The target is a bacterial HicB-like antitoxin of toxin-antitoxin system domain-containing protein.

Target sequence: MKYYLSLPWRLEIVPDPDEGGYAAYYPELPGCVTVGETMESAAVNAEDAKRAWLEAALEDGGPIAEP

Starting nanobody, numbered sequentially along the chain: QVQLQESGGGLVMTGGSLRLSCAVSGRTDSVKSAAWFRQAPGKEREFVSGMIFIIDRTYSADSVKDRFTISRDKTKNTVYLQMNSLKPEDTAVYYCAATNRLTSGPITGDSQYDYWGQGTQVTVSS

Here is the predicted structure of the unmutated complex.
């Protein structure tokens, strides 16, 4: 787990056109998406989403494509 | 509270094209992502293509990524799967799936989706 968390995953943050606020996602982690009212809170929530995504993928036995 | 209805399946020749439709009804404004899965006889259900609406991004399995395209018409509340260059190995029942949650697991996992259609048969003949 620590190894994958240390990799330079790209985070993208975009405005949410439907509900306002922001969506944050990692293009290299398909399905790793979260939201926040501000860009800052979306980025904070993205760290939790990244950890959860990697845990789920590792439980499936990998492999995980690296950035 | 969300209902999915697939249509557009049928018999098609190798090399042909087919467009599947998934009509989304109920609380359609709550749907956050949709995907297509397929299941051939004697095989496990597998991910084909998926879309996350809020970031307008699509993902496809390697076996179909150059041939199949998922898309959405928000005004019609419909998700499509355009299937080109069809092969006999594409023969399967195709399922539309959707969720009203943003999830942090891989988009390929069927556990990520709460709502499922009944499936539509696609048969590709030689």
């Amino acid at each position: 787990m620590k190894y994958y968390l240390s990799l330079p995953w790209r985070l993208e943050i975009v405005p949410d056109p439907d509900e306002g606020g922001y969506a944050a996602y990692y293009p290299e982690l398909p399905g790793c998406v979260t939201v926040g009212e501000t860009m800052e809170s979306a980025a904070v929530n993205a760290e939790d989403a990244k950890r959860a995504w990697l845990e789920a993928a590792l439980e499936d036995g990998g492999p995980i494509a690296e950035p | 509270q969300v209902q999915l209805q697939e249509s557009g399946g049928g018999l098609v020749m190798t090399g042909g094209s087919l467009r599947l439709s998934c009509a989304v009804s109920g609380r359609t404004d709550s749907v956050k992502s949709a995907a297509w899965f397929r299941q051939a006889p004697g095989k496990e259900r597998e991910f084909v293509s998926g879309m996350i609406f809020i970031i307008d991004r699509t993902y496809s399995a390697d076996s179909v990524k150059d041939r199949f395209t998922i898309s959405r018409d928000k005004t019609k509340n419909t998700v499509y799967l355009q299937m080109n260059s069809l092969k006999p190995e594409d023969t399967a029942v195709y399922y539309c799936a959707a969720t009203n949650r943003l999830t942090s697991g891989p988009i390929t996992g069927d556990s990520q989706y709460d709502y499922w259609g009944q499936g539509t048969q696609v048969t590709v003949s030689s």

None of these binders has been made or assayed, so every structure and binding effect is a prediction.

## Mutant 1: I55W and R57S

Swapping I55W and R57S into CDR2 of the starting design, our first template, makes the modelled interaction much weaker. In the template, both residues lie against target Y25, and I55 also meets target V33. The mutant has no reliable pose. Tryptophan may crowd this patch and serine may leave the tyrosine uncovered, but the effects cannot be separated. Both swaps are dropped.

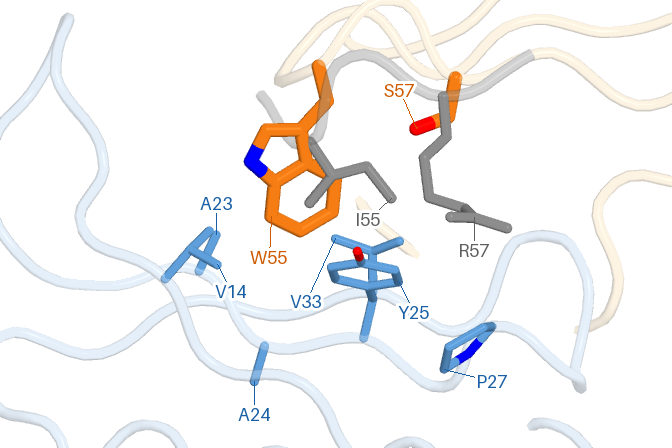
I55W and R57S near target Y25 and V33, with old side chains gray, new ones orange and target residues blue. These views use one predicted model apiece and draw its polar contacts as dashes; the description keeps to bonds found in a majority of the models.

## Mutant 2: I107K

The CDR3 swap I107K is strongly disfavored by the calculation. Binder I107 rests on target P30 and shares a backbone hydrogen bond with it; with lysine, the binder cannot be placed confidently. Lysine has the same backbone groups, so the likely problem is a charge where the proline ring suits a nonpolar partner. I107 stays.

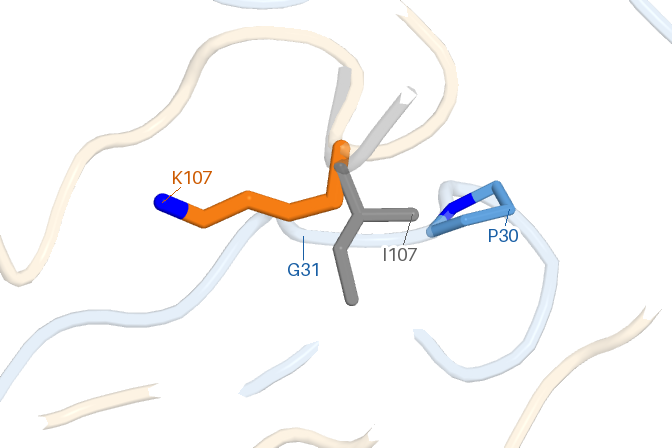
I107K beside target P30 and G31.

## Mutant 3: I52T and I107F

With I52T in CDR2 and I107F in CDR3, predicted affinity is lower. Binder I52 covers target G31 and V33, whereas the smaller, polar threonine only grazes V33. Phenylalanine at 107 preserves the hydrogen bond and packing with target P30 and extends to G31. Lost hydrophobic contact at 52 is a plausible cause, though neither swap is isolated. The template is unchanged.

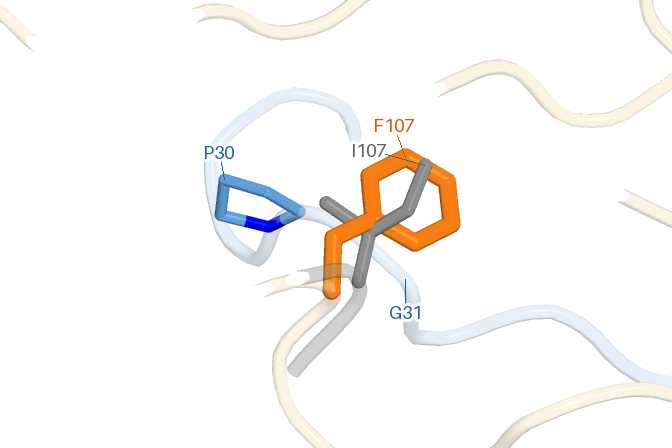
I107F beside target P30 and G31.

## Mutant 4: S104A and G105Y

Together, the CDR3 swaps S104A and G105Y are expected to help. Alanine keeps serine's contact with target A49 but loses its backbone hydrogen bond to target W53. Binder G105 only brushes target P30, G31 and W53, while tyrosine settles against target A56. Binder L102 also loses contact with target V35. Better nonpolar coverage of the helix may outweigh these losses, but neither swap can take sole credit. This mutant becomes the template.

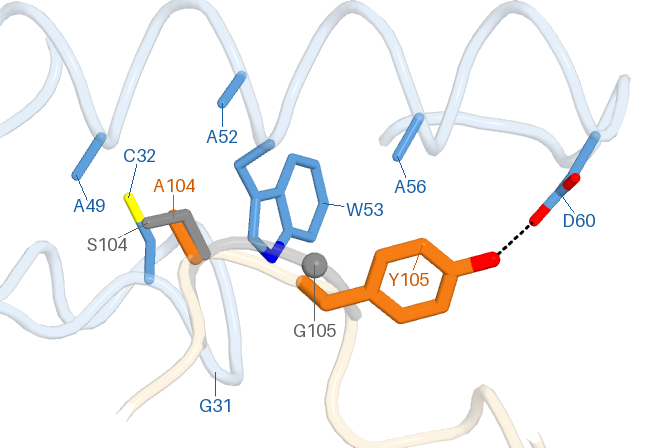
S104A and G105Y near target A49, W53 and A56.

## Mutant 5: D110L

D110L, in CDR3, leaves predicted affinity about the same. Neither aspartate nor leucine holds a steady contact with the target. Binder P106 gains a contact with target A56, without evident benefit. The template keeps D110.

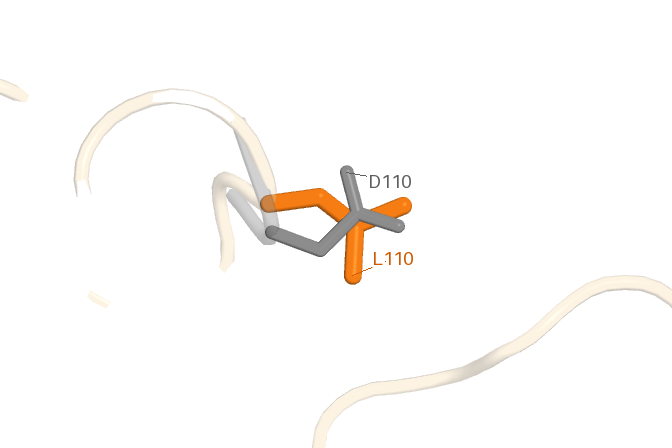
D110L, with no target residue close enough to draw.

## Mutant 6: G109L

The modelled interaction gets stronger with G109L in CDR3. Glycine makes no lasting target contact, while leucine reaches target D60 on the helix. Leucine cannot pair with that charge, so the gain may come from touching the aspartate's nonpolar portion or from limiting the loop's flexibility. G109L joins the template.

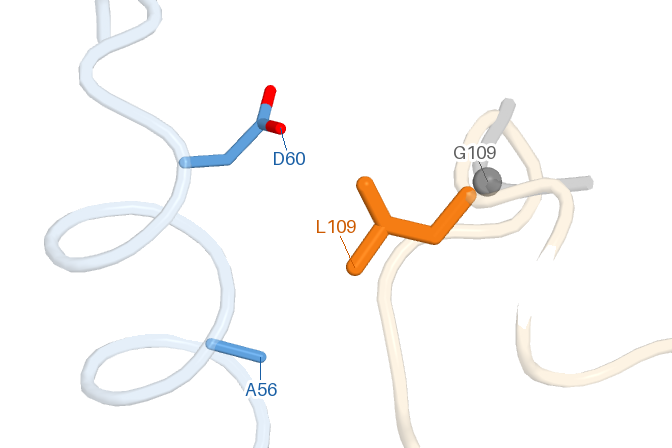
G109L near target A56 and D60.

## Mutant 7: T99V and T108S

The calculation favors the CDR3 pair T99V and T108S. Neither position contacts the target steadily, before or after. Instead, binder L102 now lies against target V33 and T34. This suggests an indirect effect, with the loop seating its leucine better on the target's strand, though we cannot tell which swap is responsible. Both are carried forward.

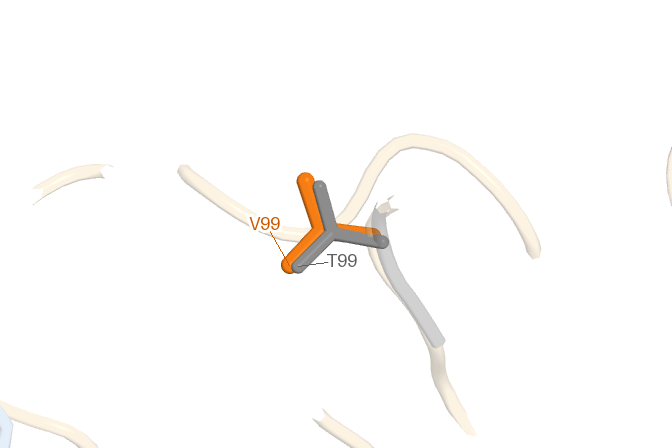
T99V, with no target residue close enough to draw.

## Mutant 8: Y59A and I107R

Combining Y59A in CDR2 with I107R in CDR3 gives a much lower predicted affinity. Binder Y59 and I107 both press on target P30, and the mutant yields no trustworthy pose. Alanine removes an aromatic partner from the proline, while arginine brings a charge next to it. The result echoes I107K, although Y59A may contribute. Neither swap is kept.

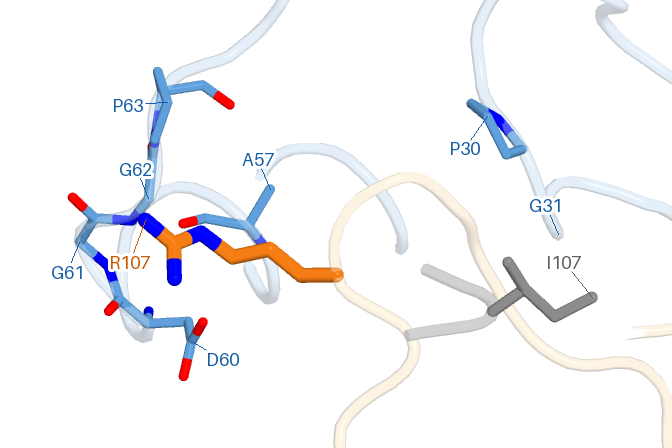
I107R laid onto the template's pose, near target P30, G31 and D60.

## Mutant 9: I54Y and L102F

I54Y in CDR2 and L102F in CDR3 are expected to hurt badly as a pair. Tyrosine keeps the isoleucine's contacts with target D16 and A23, adds V14 and P17, and hydrogen-bonds to the target backbone at P15 and D16. Phenylalanine holds target V33 but trades T34 for V35. Meanwhile, binder I55 loses target V33. The larger rings may displace well-fitted neighbors, though the contacts hardly explain so large a drop. More contacts need not mean a better design, and the template stands.

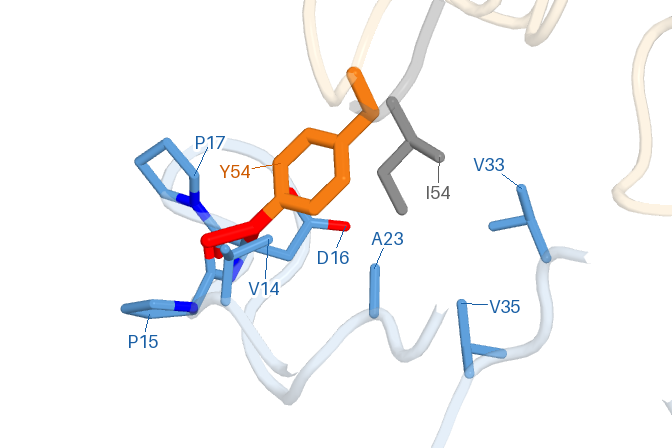
I54Y near target V14, P15, D16, P17 and A23.

## Mutant 10: Q112V

With Q112V in CDR3, the modelled interaction gets weaker. Neither side chain engages the target steadily, but binder L102 loses its contact with target T34. A branched valine may shift the loop enough to loosen that fit. Q112 is retained.

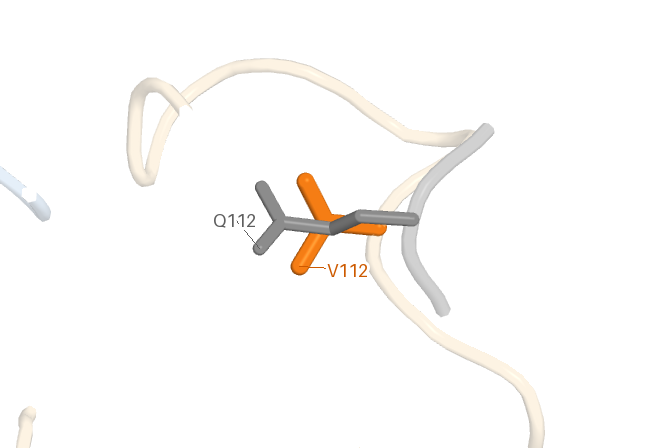
Q112V, with no target residue close enough to draw.

## Mutant 11: Y105A and D110L

The calculation is essentially indifferent to Y105A with D110L, both in CDR3. Alanine gives up the tyrosine's contact with target A56 and only skims target P30, G31, C32 and W53. Binder position 110 again has no steady partner. Since D110L was neutral earlier, the tyrosine ring appears dispensable in this template. Neither swap is adopted.

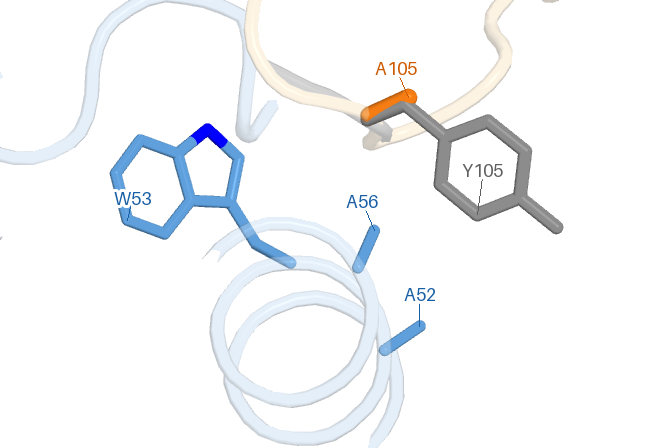
Y105A near target A52, W53 and A56.

## Mutant 12: N100D

N100D, in CDR3, makes no appreciable difference to predicted affinity. The swap adds a negative charge with little change in shape, and neither residue has a stable target contact. The template keeps N100.

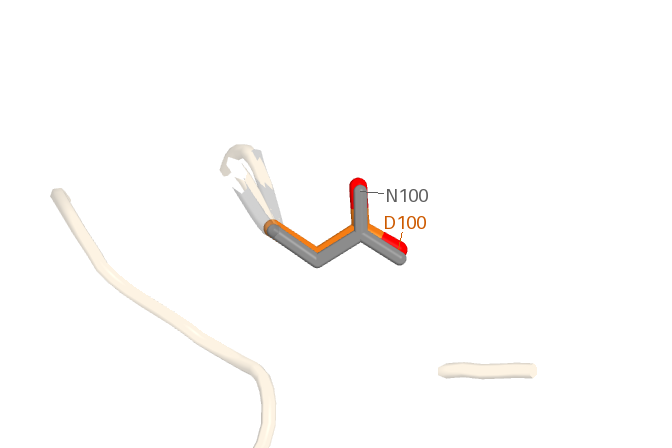
N100D, with no target residue close enough to draw.

## Mutant 13: T103A

The CDR3 swap T103A is disfavored by the calculation. Neither residue contacts the target steadily, but the neighbors respond: binder A104 gains a backbone hydrogen bond to target W53, while binder L102 loses target T34. As with Q112V, the decline accompanies that lost contact, suggesting that threonine helps position the leucine. T103 stays.

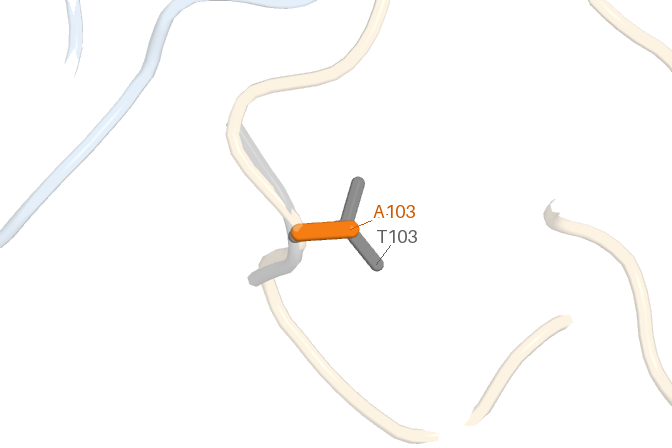
T103A, with no target residue close enough to draw.

## Mutant 14: D110L

Tried alone on the current template, D110L is expected neither to help nor to hurt. Both side chains again lack a lasting target contact, so the added hydrophobic surface probably has nothing to cover. The swap is set aside.

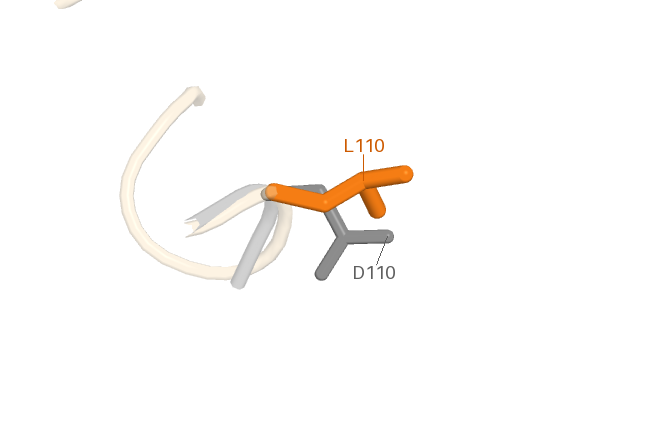
D110L, with no target residue close enough to draw.

## Mutant 15: S33T and Y105A

Pairing S33T in CDR1 with Y105A in CDR3 leaves the modelled interaction about as strong. Binder position 33 makes no steady contact as serine or threonine. At 105, the contact with target A56 again gives way to glancing ones, with no evident cost. The template is unchanged.

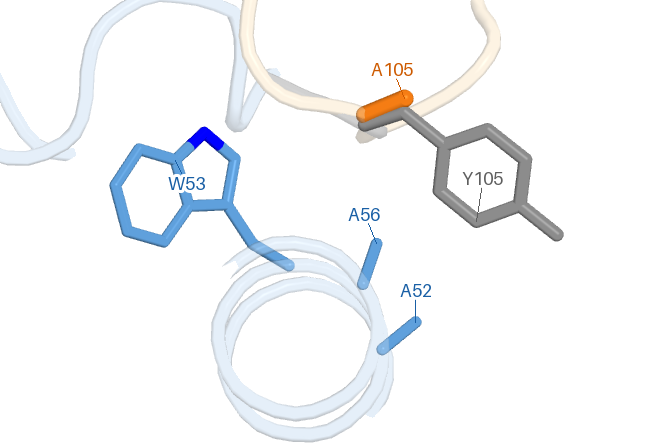
Y105A near target A52, W53 and A56.

## Mutant 16: D56N and Y105A

Predicted affinity holds level with D56N in CDR2 and Y105A in CDR3. Binder position 56 has no consistent target partner, charged or neutral. Alanine at 105 once more loses target A56, reinforcing the inference that the ring adds little here. Neither swap is carried forward.

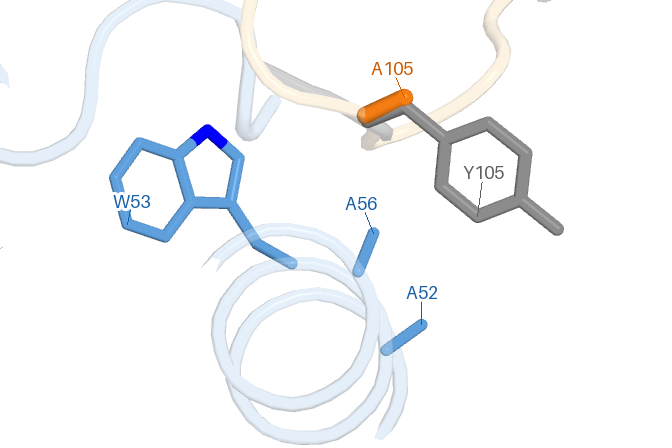
Y105A near target A52, W53 and A56.

## What the target wants

The best design is mutant 7, carrying T99V, S104A, G105Y, T108S and G109L. Its modelled interface is confident, and its predicted affinity is much higher than the starting design's.

Final sequence: QVQLQESGGGLVMTGGSLRLSCAVSGRTDSVKSAAWFRQAPGKEREFVSGMIFIIDRTYSADSVKDRFTISRDKTKNTVYLQMNSLKPEDTAVYYCAAVNRLTAYPISLDSQYDYWGQGTQVTVSS

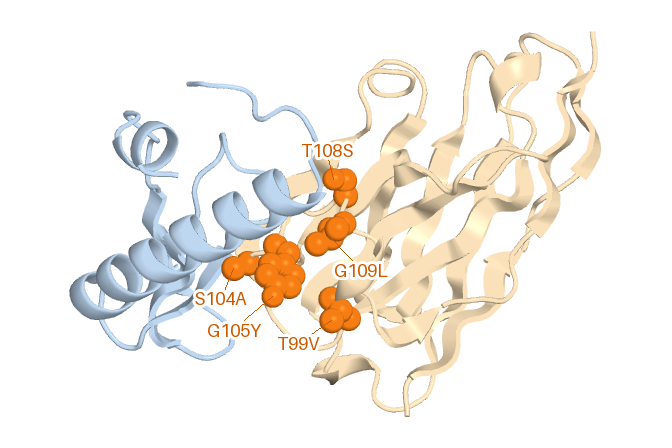
The whole final complex, with the target pale blue, the binder pale orange and side chains that differ from the start as orange spheres.

The predictions favor a largely nonpolar interface. Binder Y59 and I107 cover target P30, with I107 adding a backbone hydrogen bond. Aliphatic side chains suit the target's strands and adjoining loop: binder I52 meets target G31 and V33, I54 meets D16 and A23, I55 meets Y25 and V33, and L102 meets V33 and T34. Positive charges find partners elsewhere, with binder K32 pairing with target E19, and binder R57 pairing with target E12 while hydrogen-bonding to and resting on Y25.

Along the target's helix, binder A104 meets A49 and P106 meets W53 and A57. Binder Y105 covers A56, although alanine appears to serve as well. Leucine is favored over glycine at 109, even though its contact with target D60 is not a steady feature of the final model.

The calculations argue against positive charge at binder position 107 and against Q112V or T103A, which loosen L102. They also disfavor the pairs I55W with R57S, I54Y with L102F, and I52T with I107F, without assigning individual blame. The swaps tried at binder positions 33, 56, 100 and 110 offer no predicted gain.